Interviewer: The target is a DUF3168 domain-containing protein from Sphingomonas: MSSPIAAAELGIFDALSAGVTLAPVFQDVPDGTTAPIVILAELSGDPIGGKGSRSLRLSLTVTTEVWQEQRQPILDLQEEVRVAIDGRKLLVDGYEVTMISAGSEARQVGPAQYFGTSTFDGFVTPA

The starting binder is an antibody Fv, numbered sequentially along each chain: VH: QVKLVESGGGVVQPGRSLRLSCEASGFTFSDYHMHWVRQAPGKGLEWVAVILAATGSKYYADSVKGRFTISRDNSKNTVFMQMDSLRAEDTAVYYCHRLNYRGGYLDSYWGQGTLVTVSS VL: DIQMTQSPSTLSASVGDRVTITCRASQSILDMLAWYQQKAGKAPKLLIYKASTLESGVPSRFSGSGSETDFTLTISSLQPDDVATYYCQQYLGTTSTFGQGTKVEIK

The predicted pose of the binder on its target:
């Protein structure tokens, strides 16, 4: 991969998949997939520096969902997501990716259904 | 090498308490969820409890909720199960079970088991 | 809780026979299913995980298939060493459950 955003996507997905044990991690969710689930929902990048720079400022959203009556399972899942990537330096395809937790929230969306959002800020630079 | 060694089993009367221990070695204990699984004589496997690595959160089978408490001491590489208000149907071999799906592989290790007999 | 229903309870077959054991989940567990072999007096041994992935060191006569709710363990040619009780286990999420077990015997 030669694109910085593509390298960041791959590195983050691999880190989440290796660190999260309480749910499968997806980039593209198949029809009929159920909870628990972690989704790499959004990754965007803004150029850093002048024209031709390959470095980006990154914004990442990871969503989580569990089908449980109690709140604790979504909090457990969100902590795994955070630990998997927060403050870690990821080396992938000639780039270095660093993501820092910017916050998380979880809300009950049904009697036995919780939905979570975890956000991260970071950057990708040539390694 | 991964090693799990249970202890604390024995014969007790109904209504009494017993504490099981499982001492772990050969891995970074604090990184792993730890489970208890039991098997009554001549019966199948029954999942009993888990304590999570990251949060320390505890989950129980309905059959033991309110009576059993799982805990861990990461400085001693040990998982415990406090069993209160024991009943005859709690008679089983209790296994310490390291179960974690991570990085495309299922990590599933078992101890030798410790026998708990609840009888009057 | 996710219930796992395993069938048959007991199975008798001859050496060399193809043996099939089934396991059904009360709701989708994706492919998060493991198969174990347990011999008398021993702890269970992992055979298969992720429904169809063979654990290292397990003979190739063992195979698994299925997804979502319906799963199958197959022994292509039963051997005397395969006399044991077999269990399925779901491991989706924070908790786990086992099937009731299948005792495999040689005729």

Where do they meet?

Designer: The heavy chain meets the target's helix around Q72 to E80 and its loop at T21 and L22. The light chain lies against target L22, P24 and P36. All structures and binding outcomes here are computed, and none has been tested experimentally.

Interviewer: Heavy T55 hydrogen-bonds to target D76 and packs against D76 and E79. Evaluate T to S at position 55.

Designer: A worse binder, by prediction, with no reliable placement on the target. Serine keeps the hydroxyl, so threonine's methyl group probably matters too.

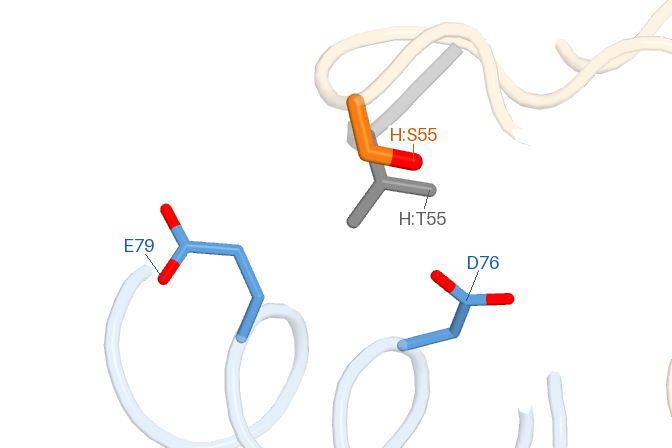
Heavy T to S at position 55, overlaid on the earlier pose near D76 and E79, with the old side chain gray, the new orange and target residues blue. Only one of the repeated predictions is pictured each time, with dashes for its possible hydrogen bonds; the text goes by what most predictions agree on, which may be fewer bonds.

Interviewer: Heavy L52 rests against target L22 and D76. How would you describe the impact of L to P there?

Designer: Negative, the prediction says, and the docking becomes uncertain. Proline may lack the reach or distort the loop.

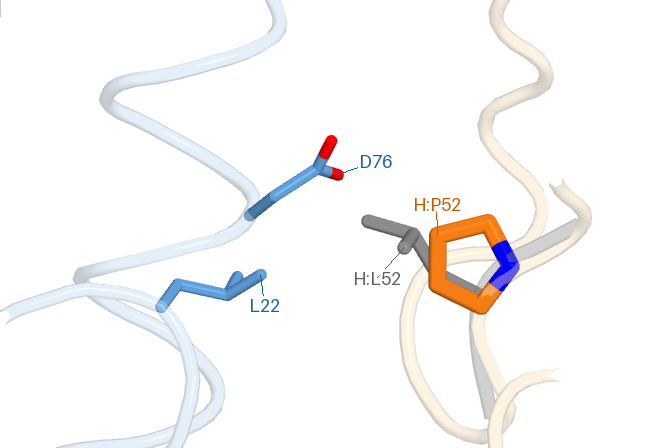
Heavy L to P at position 52, overlaid on the earlier pose near target L22 and D76.

Interviewer: Heavy A54 grazes target E79 and E80, and light S28 grazes T34. Rate A to V at heavy position 54 with S to N at light position 28.

Designer: Highly beneficial, as predicted, so both are kept. V54 packs against both glutamates, N28 rests on T34 and hydrogen-bonds to it through its own backbone, and light M32 reaches P24. A snugger fit probably helps, though neither mutation can take sole credit.

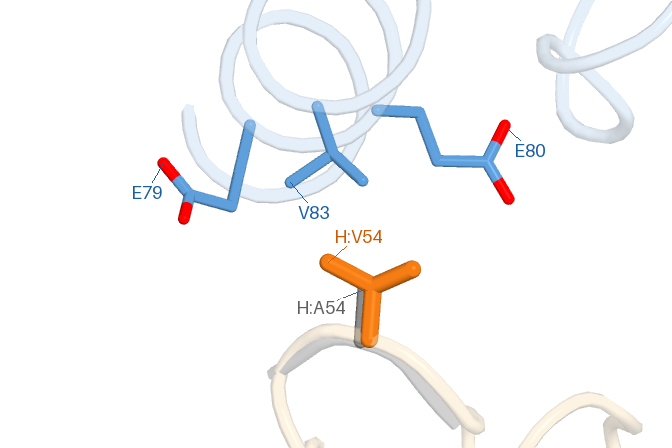
Heavy A to V at position 54, with target E79, E80 and V83.

Interviewer: Heavy S57 hydrogen-bonds to target Q72 and D76, while light L30 covers P24, F26 and T34. Is S to N at heavy position 57, with L to G at light position 30, better or worse than the best design so far?

Designer: Predicted to be far worse. N57 touches both partners but bonds only to D76, and G30 makes no lasting contact. Losing leucine's hydrophobic cover could be costly, but the effects aren't separated.

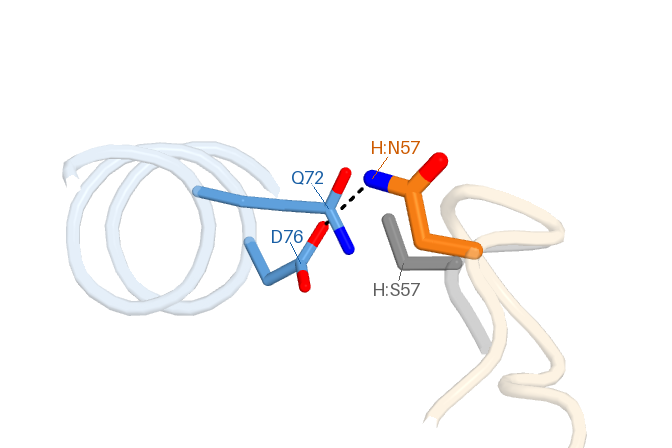
Heavy S to N at position 57, with target Q72 and D76.

Interviewer: Back to heavy T55, against target D76 and E79. Briefly, T to H?

Designer: It impairs predicted binding. Histidine keeps the D76 bond and E79 contact, but packing on D76 passes to heavy V54. A hydrogen bond alone apparently isn't enough.

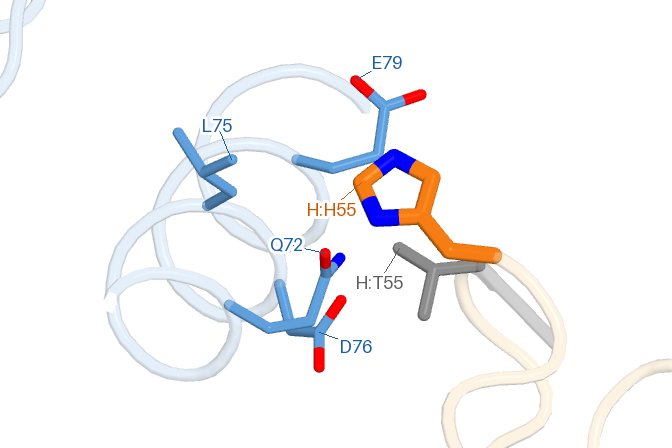
Heavy T to H at position 55, with target Q72, L75, D76 and E79.

Interviewer: Heavy Y101 only brushes target V20 and T21. Judge Y to Q at position 101: does binding drop?

Designer: No, predicted binding climbs, and the mutation stays. Glutamine's flexible amide seems to suit this loop, hydrogen-bonding to the backbone of T21 and A23. Heavy R102 also gains a bond to the A18 backbone, and light Q27 to T34 and the A35 backbone.

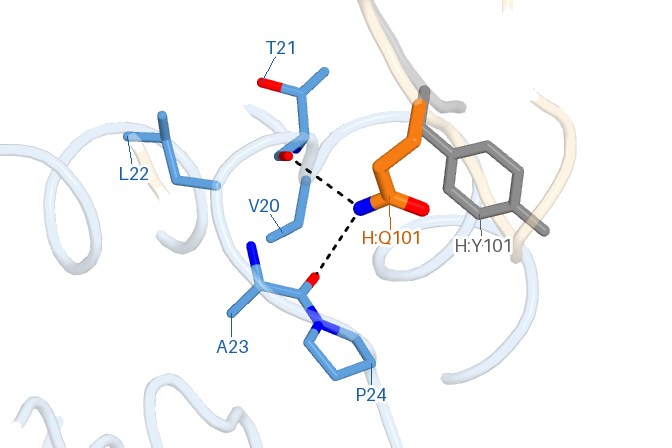
Heavy Y to Q at position 101, with target V20 through P24.

Interviewer: Heavy H33 hydrogen-bonds to target T21 and leans on L22. Evaluate H to N at position 33.

Designer: A much better binder, by prediction, and it is carried forward. Asparagine keeps the T21 bond without the L22 packing, and heavy V54 now reaches V83. The smaller residue may let the surfaces settle together, though the contacts hardly explain so large a gain.

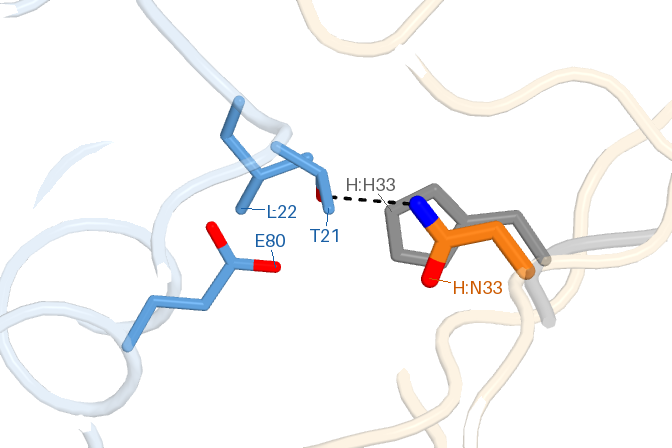
Heavy H to N at position 33, with target T21, L22 and E80.

Interviewer: Heavy Y59 lies on target P73 and bonds to D76, while light L92 packs against P24, A35 and P36. What is the impact of Y to N at heavy position 59 with L to F at light position 92?

Designer: Strongly negative in the prediction, with no dependable pose. Asparagine may be too short, phenylalanine too bulky, or both.

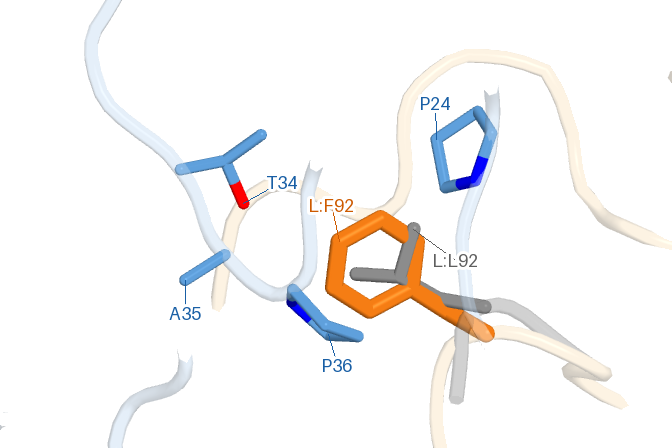
Light L to F at position 92, overlaid on the earlier pose near target P24, T34, A35 and P36.

Interviewer: Rate T to P at heavy position 55, where threonine bonds to target D76 and contacts E79.

Designer: Predicted to be harmful. Proline still touches D76, but has no hydrogen-bond donor and loses E79, which plausibly explains it.

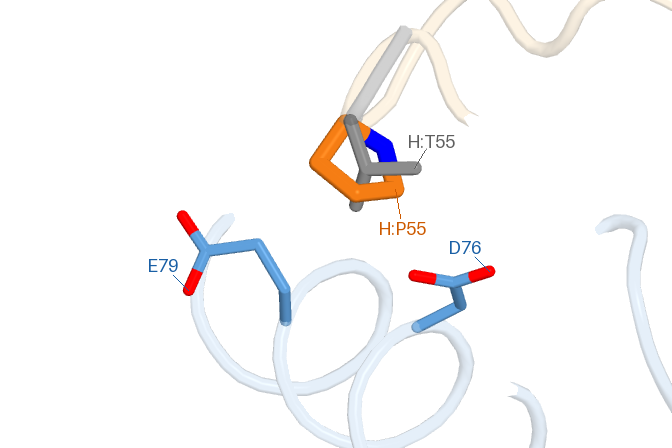
Heavy T to P at position 55, with target D76 and E79.

Interviewer: And T to Y at that same D76-bonded position: better, worse or the same?

Designer: Worse, as modelled. Tyrosine packs against both acids but bonds to E79 instead of D76. Heavy V54 trades V83 for D76, and light Q27 loses its A35 bond, suggesting that the ring shifts the binder.

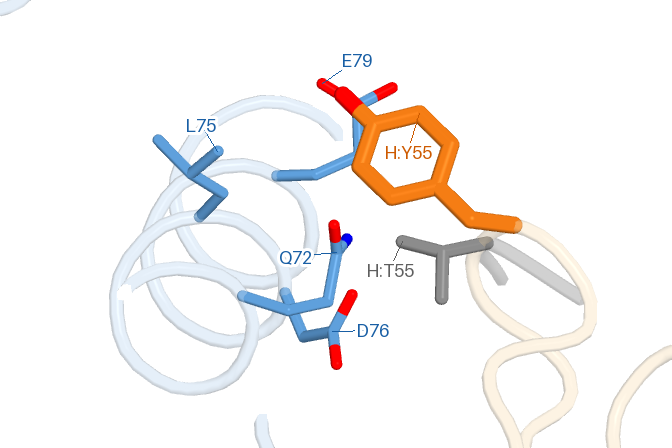
Heavy T to Y at position 55, with target Q72, L75, D76 and E79.

Interviewer: Light G93 is only loosely in touch with target L22 and P36. Briefly, G to L at position 93?

Designer: No real predicted effect, so glycine stays. Leucine packs against P36, which apparently adds little.

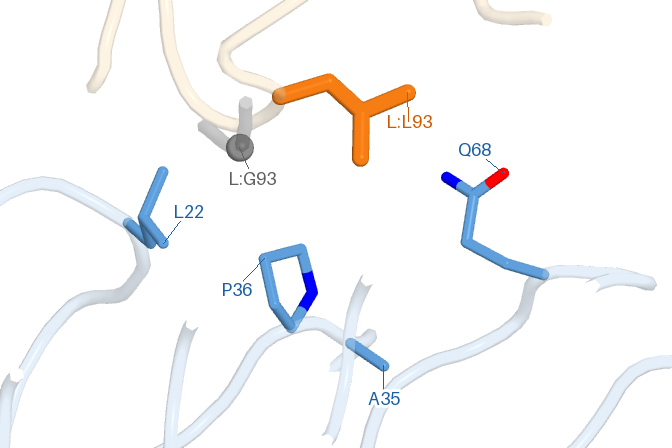
Light G to L at position 93, with target L22, A35, P36 and Q68.

Interviewer: Heavy T55 and Y59 both bond to target D76, and touch E79 and P73 respectively. Judge T to N at position 55 with Y to I at position 59: does binding drop?

Designer: Yes, predicted binding drops sharply, and no convincing pose emerges. Disturbing two D76 partners together is a likely cause, though their shares are unknown.

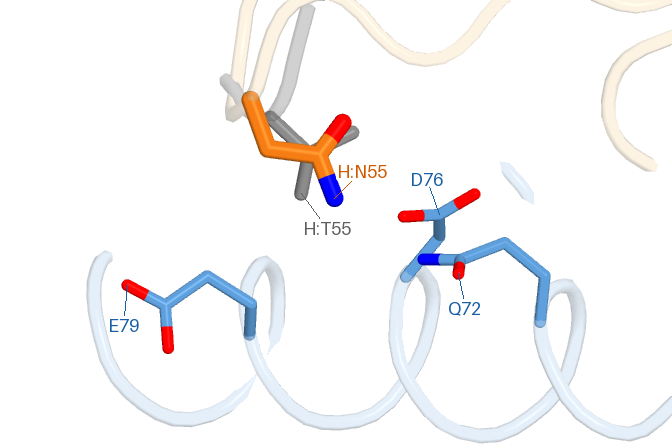
Heavy T to N at position 55, overlaid on the earlier pose near target Q72, D76 and E79.

Interviewer: Heavy S57 bonds to target Q72 and D76, and heavy Q101 to the T21 and A23 backbone. Evaluate S to R at position 57 with Q to K at position 101.

Designer: A far worse binder, by prediction. R57 keeps the Q72 bond and forms a salt bridge with D76, but K101 merely skims T21 through P24. The new charge pair seemingly cannot offset the lost backbone bonds, or arginine may itself crowd the helix.

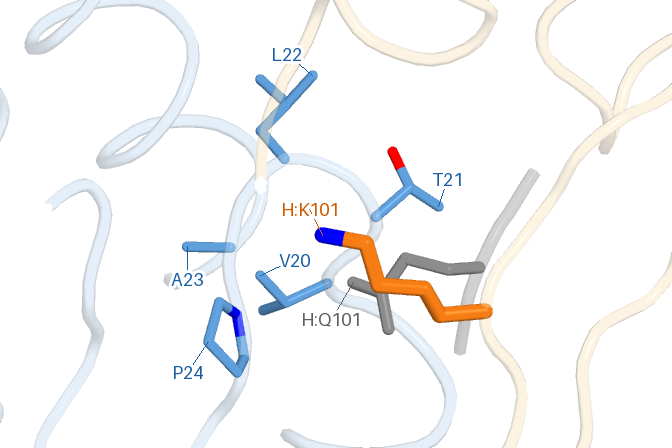
Heavy Q to K at position 101, with target V20 through P24.

Interviewer: Light T94 rests on target L22. How would you describe T to G at position 94?

Designer: Negligible for predicted binding, and it isn't kept. Glycine hardly reaches L22, so that contact seems dispensable.

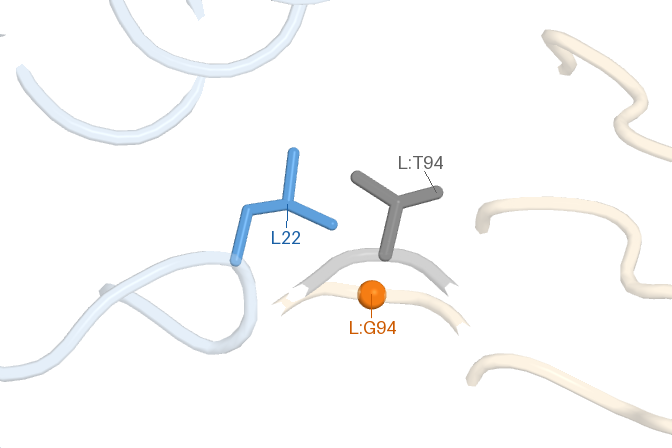
Light T to G at position 94, with target L22.

Interviewer: Rate S to T at heavy position 57, the serine bonded to target Q72 and D76.

Designer: Neutral, as predicted, so serine remains. Threonine bonds only to D76 but packs against both, perhaps an even trade.

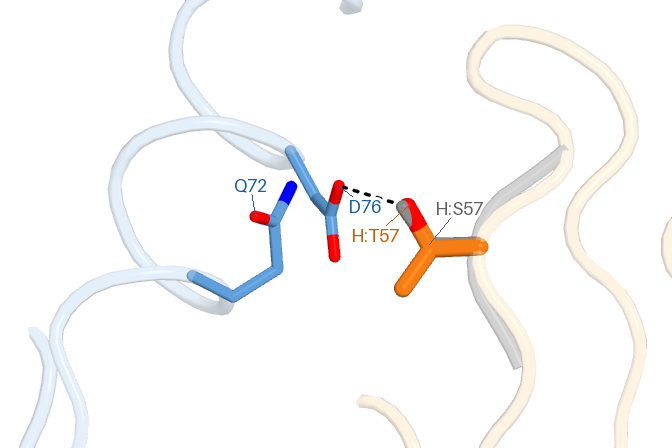
Heavy S to T at position 57, with target Q72 and D76.

Interviewer: Heavy Y32 has no consistent target contact, while heavy Q101 holds the T21 and A23 backbone. How does Y to F at position 32, with Q to K at position 101, compare with the best design so far?

Designer: Predicted to be worse. F32 also stays clear, and K101 holds T21 but not A23. Light Q27 loses its T34 bond, and light L92 its A35 contact. Lysine is the likelier culprit, although it never appears alone.

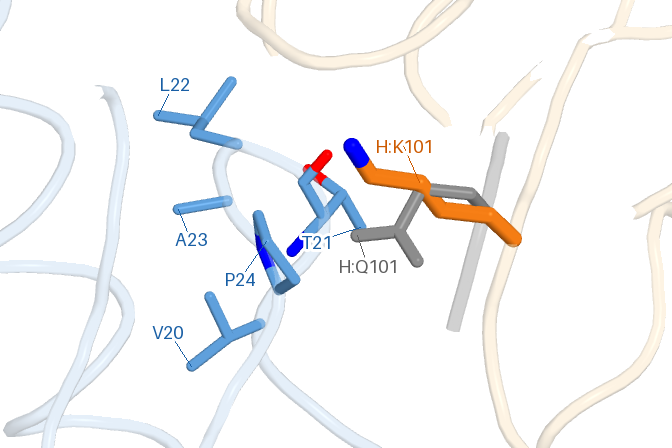
Heavy Q to K at position 101, with target V20 through P24.

Interviewer: Briefly, T to Y at light position 94, where threonine touches target L22?

Designer: No appreciable predicted effect, so threonine stays. Tyrosine packs against L22, P36, V66 and P73 and bonds to the P73 backbone. Why that brings no gain is unclear.

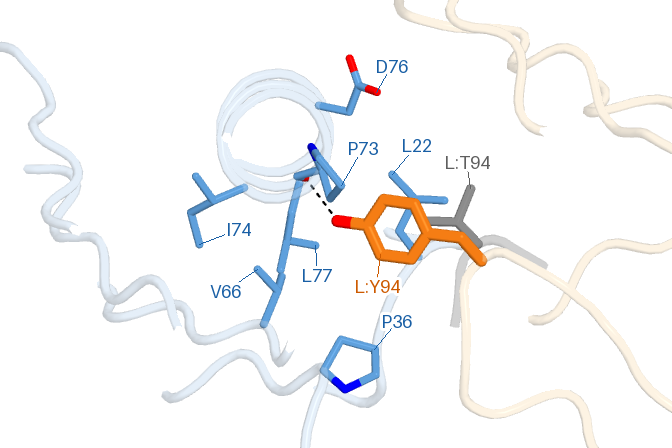
Light T to Y at position 94, with target residues including L22, P36, V66 and P73.

Interviewer: Which design comes out best overall?

Designer: The one with heavy N33, V54 and Q101 and light N28, predicted to bind far better than the start, with a confidently modelled interface: VH: QVKLVESGGGVVQPGRSLRLSCEASGFTFSDYNMHWVRQAPGKGLEWVAVILAVTGSKYYADSVKGRFTISRDNSKNTVFMQMDSLRAEDTAVYYCHRLNQRGGYLDSYWGQGTLVTVSS VL: DIQMTQSPSTLSASVGDRVTITCRASQNILDMLAWYQQKAGKAPKLLIYKASTLESGVPSRFSGSGSETDFTLTISSLQPDDVATYYCQQYLGTTSTFGQGTKVEIK

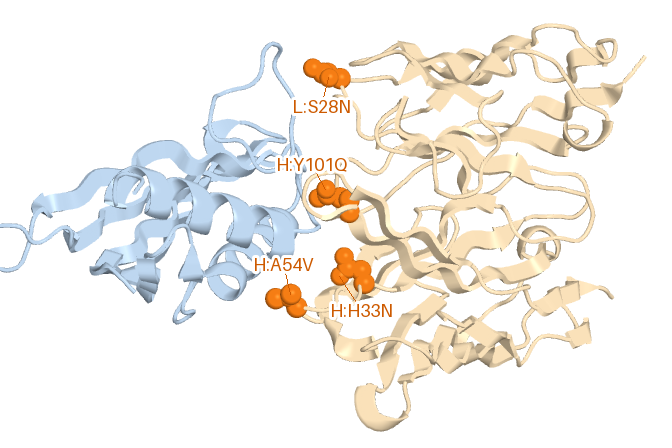
The final complex, target pale blue and binder pale orange, with mutated side chains as orange spheres.

Interviewer: So what does this target want from a binder?

Designer: On its helix, the predictions favor hydroxyl groups around D76: threonine at heavy 55, serine or threonine at 57, and tyrosine at 59, though that one was only changed in pairs. Heavy L52 packs alongside, and V54 covers E79, E80 and V83.

At the T21 loop, they favor neutral amides, heavy N33 and Q101. Around P24 and T34 to P36, the favored design has light L30 and L92 for hydrophobic packing, with Q27 and N28 supplying hydrogen bonds. Light 93 and 94 tolerate very different sizes without predicted gain.

They argue against replacing heavy T55, putting proline at heavy 52 and, more tentatively, using lysine at heavy 101 or stripping the side chain from light 30. Extra contacts, even a salt bridge, do not guarantee better predicted binding.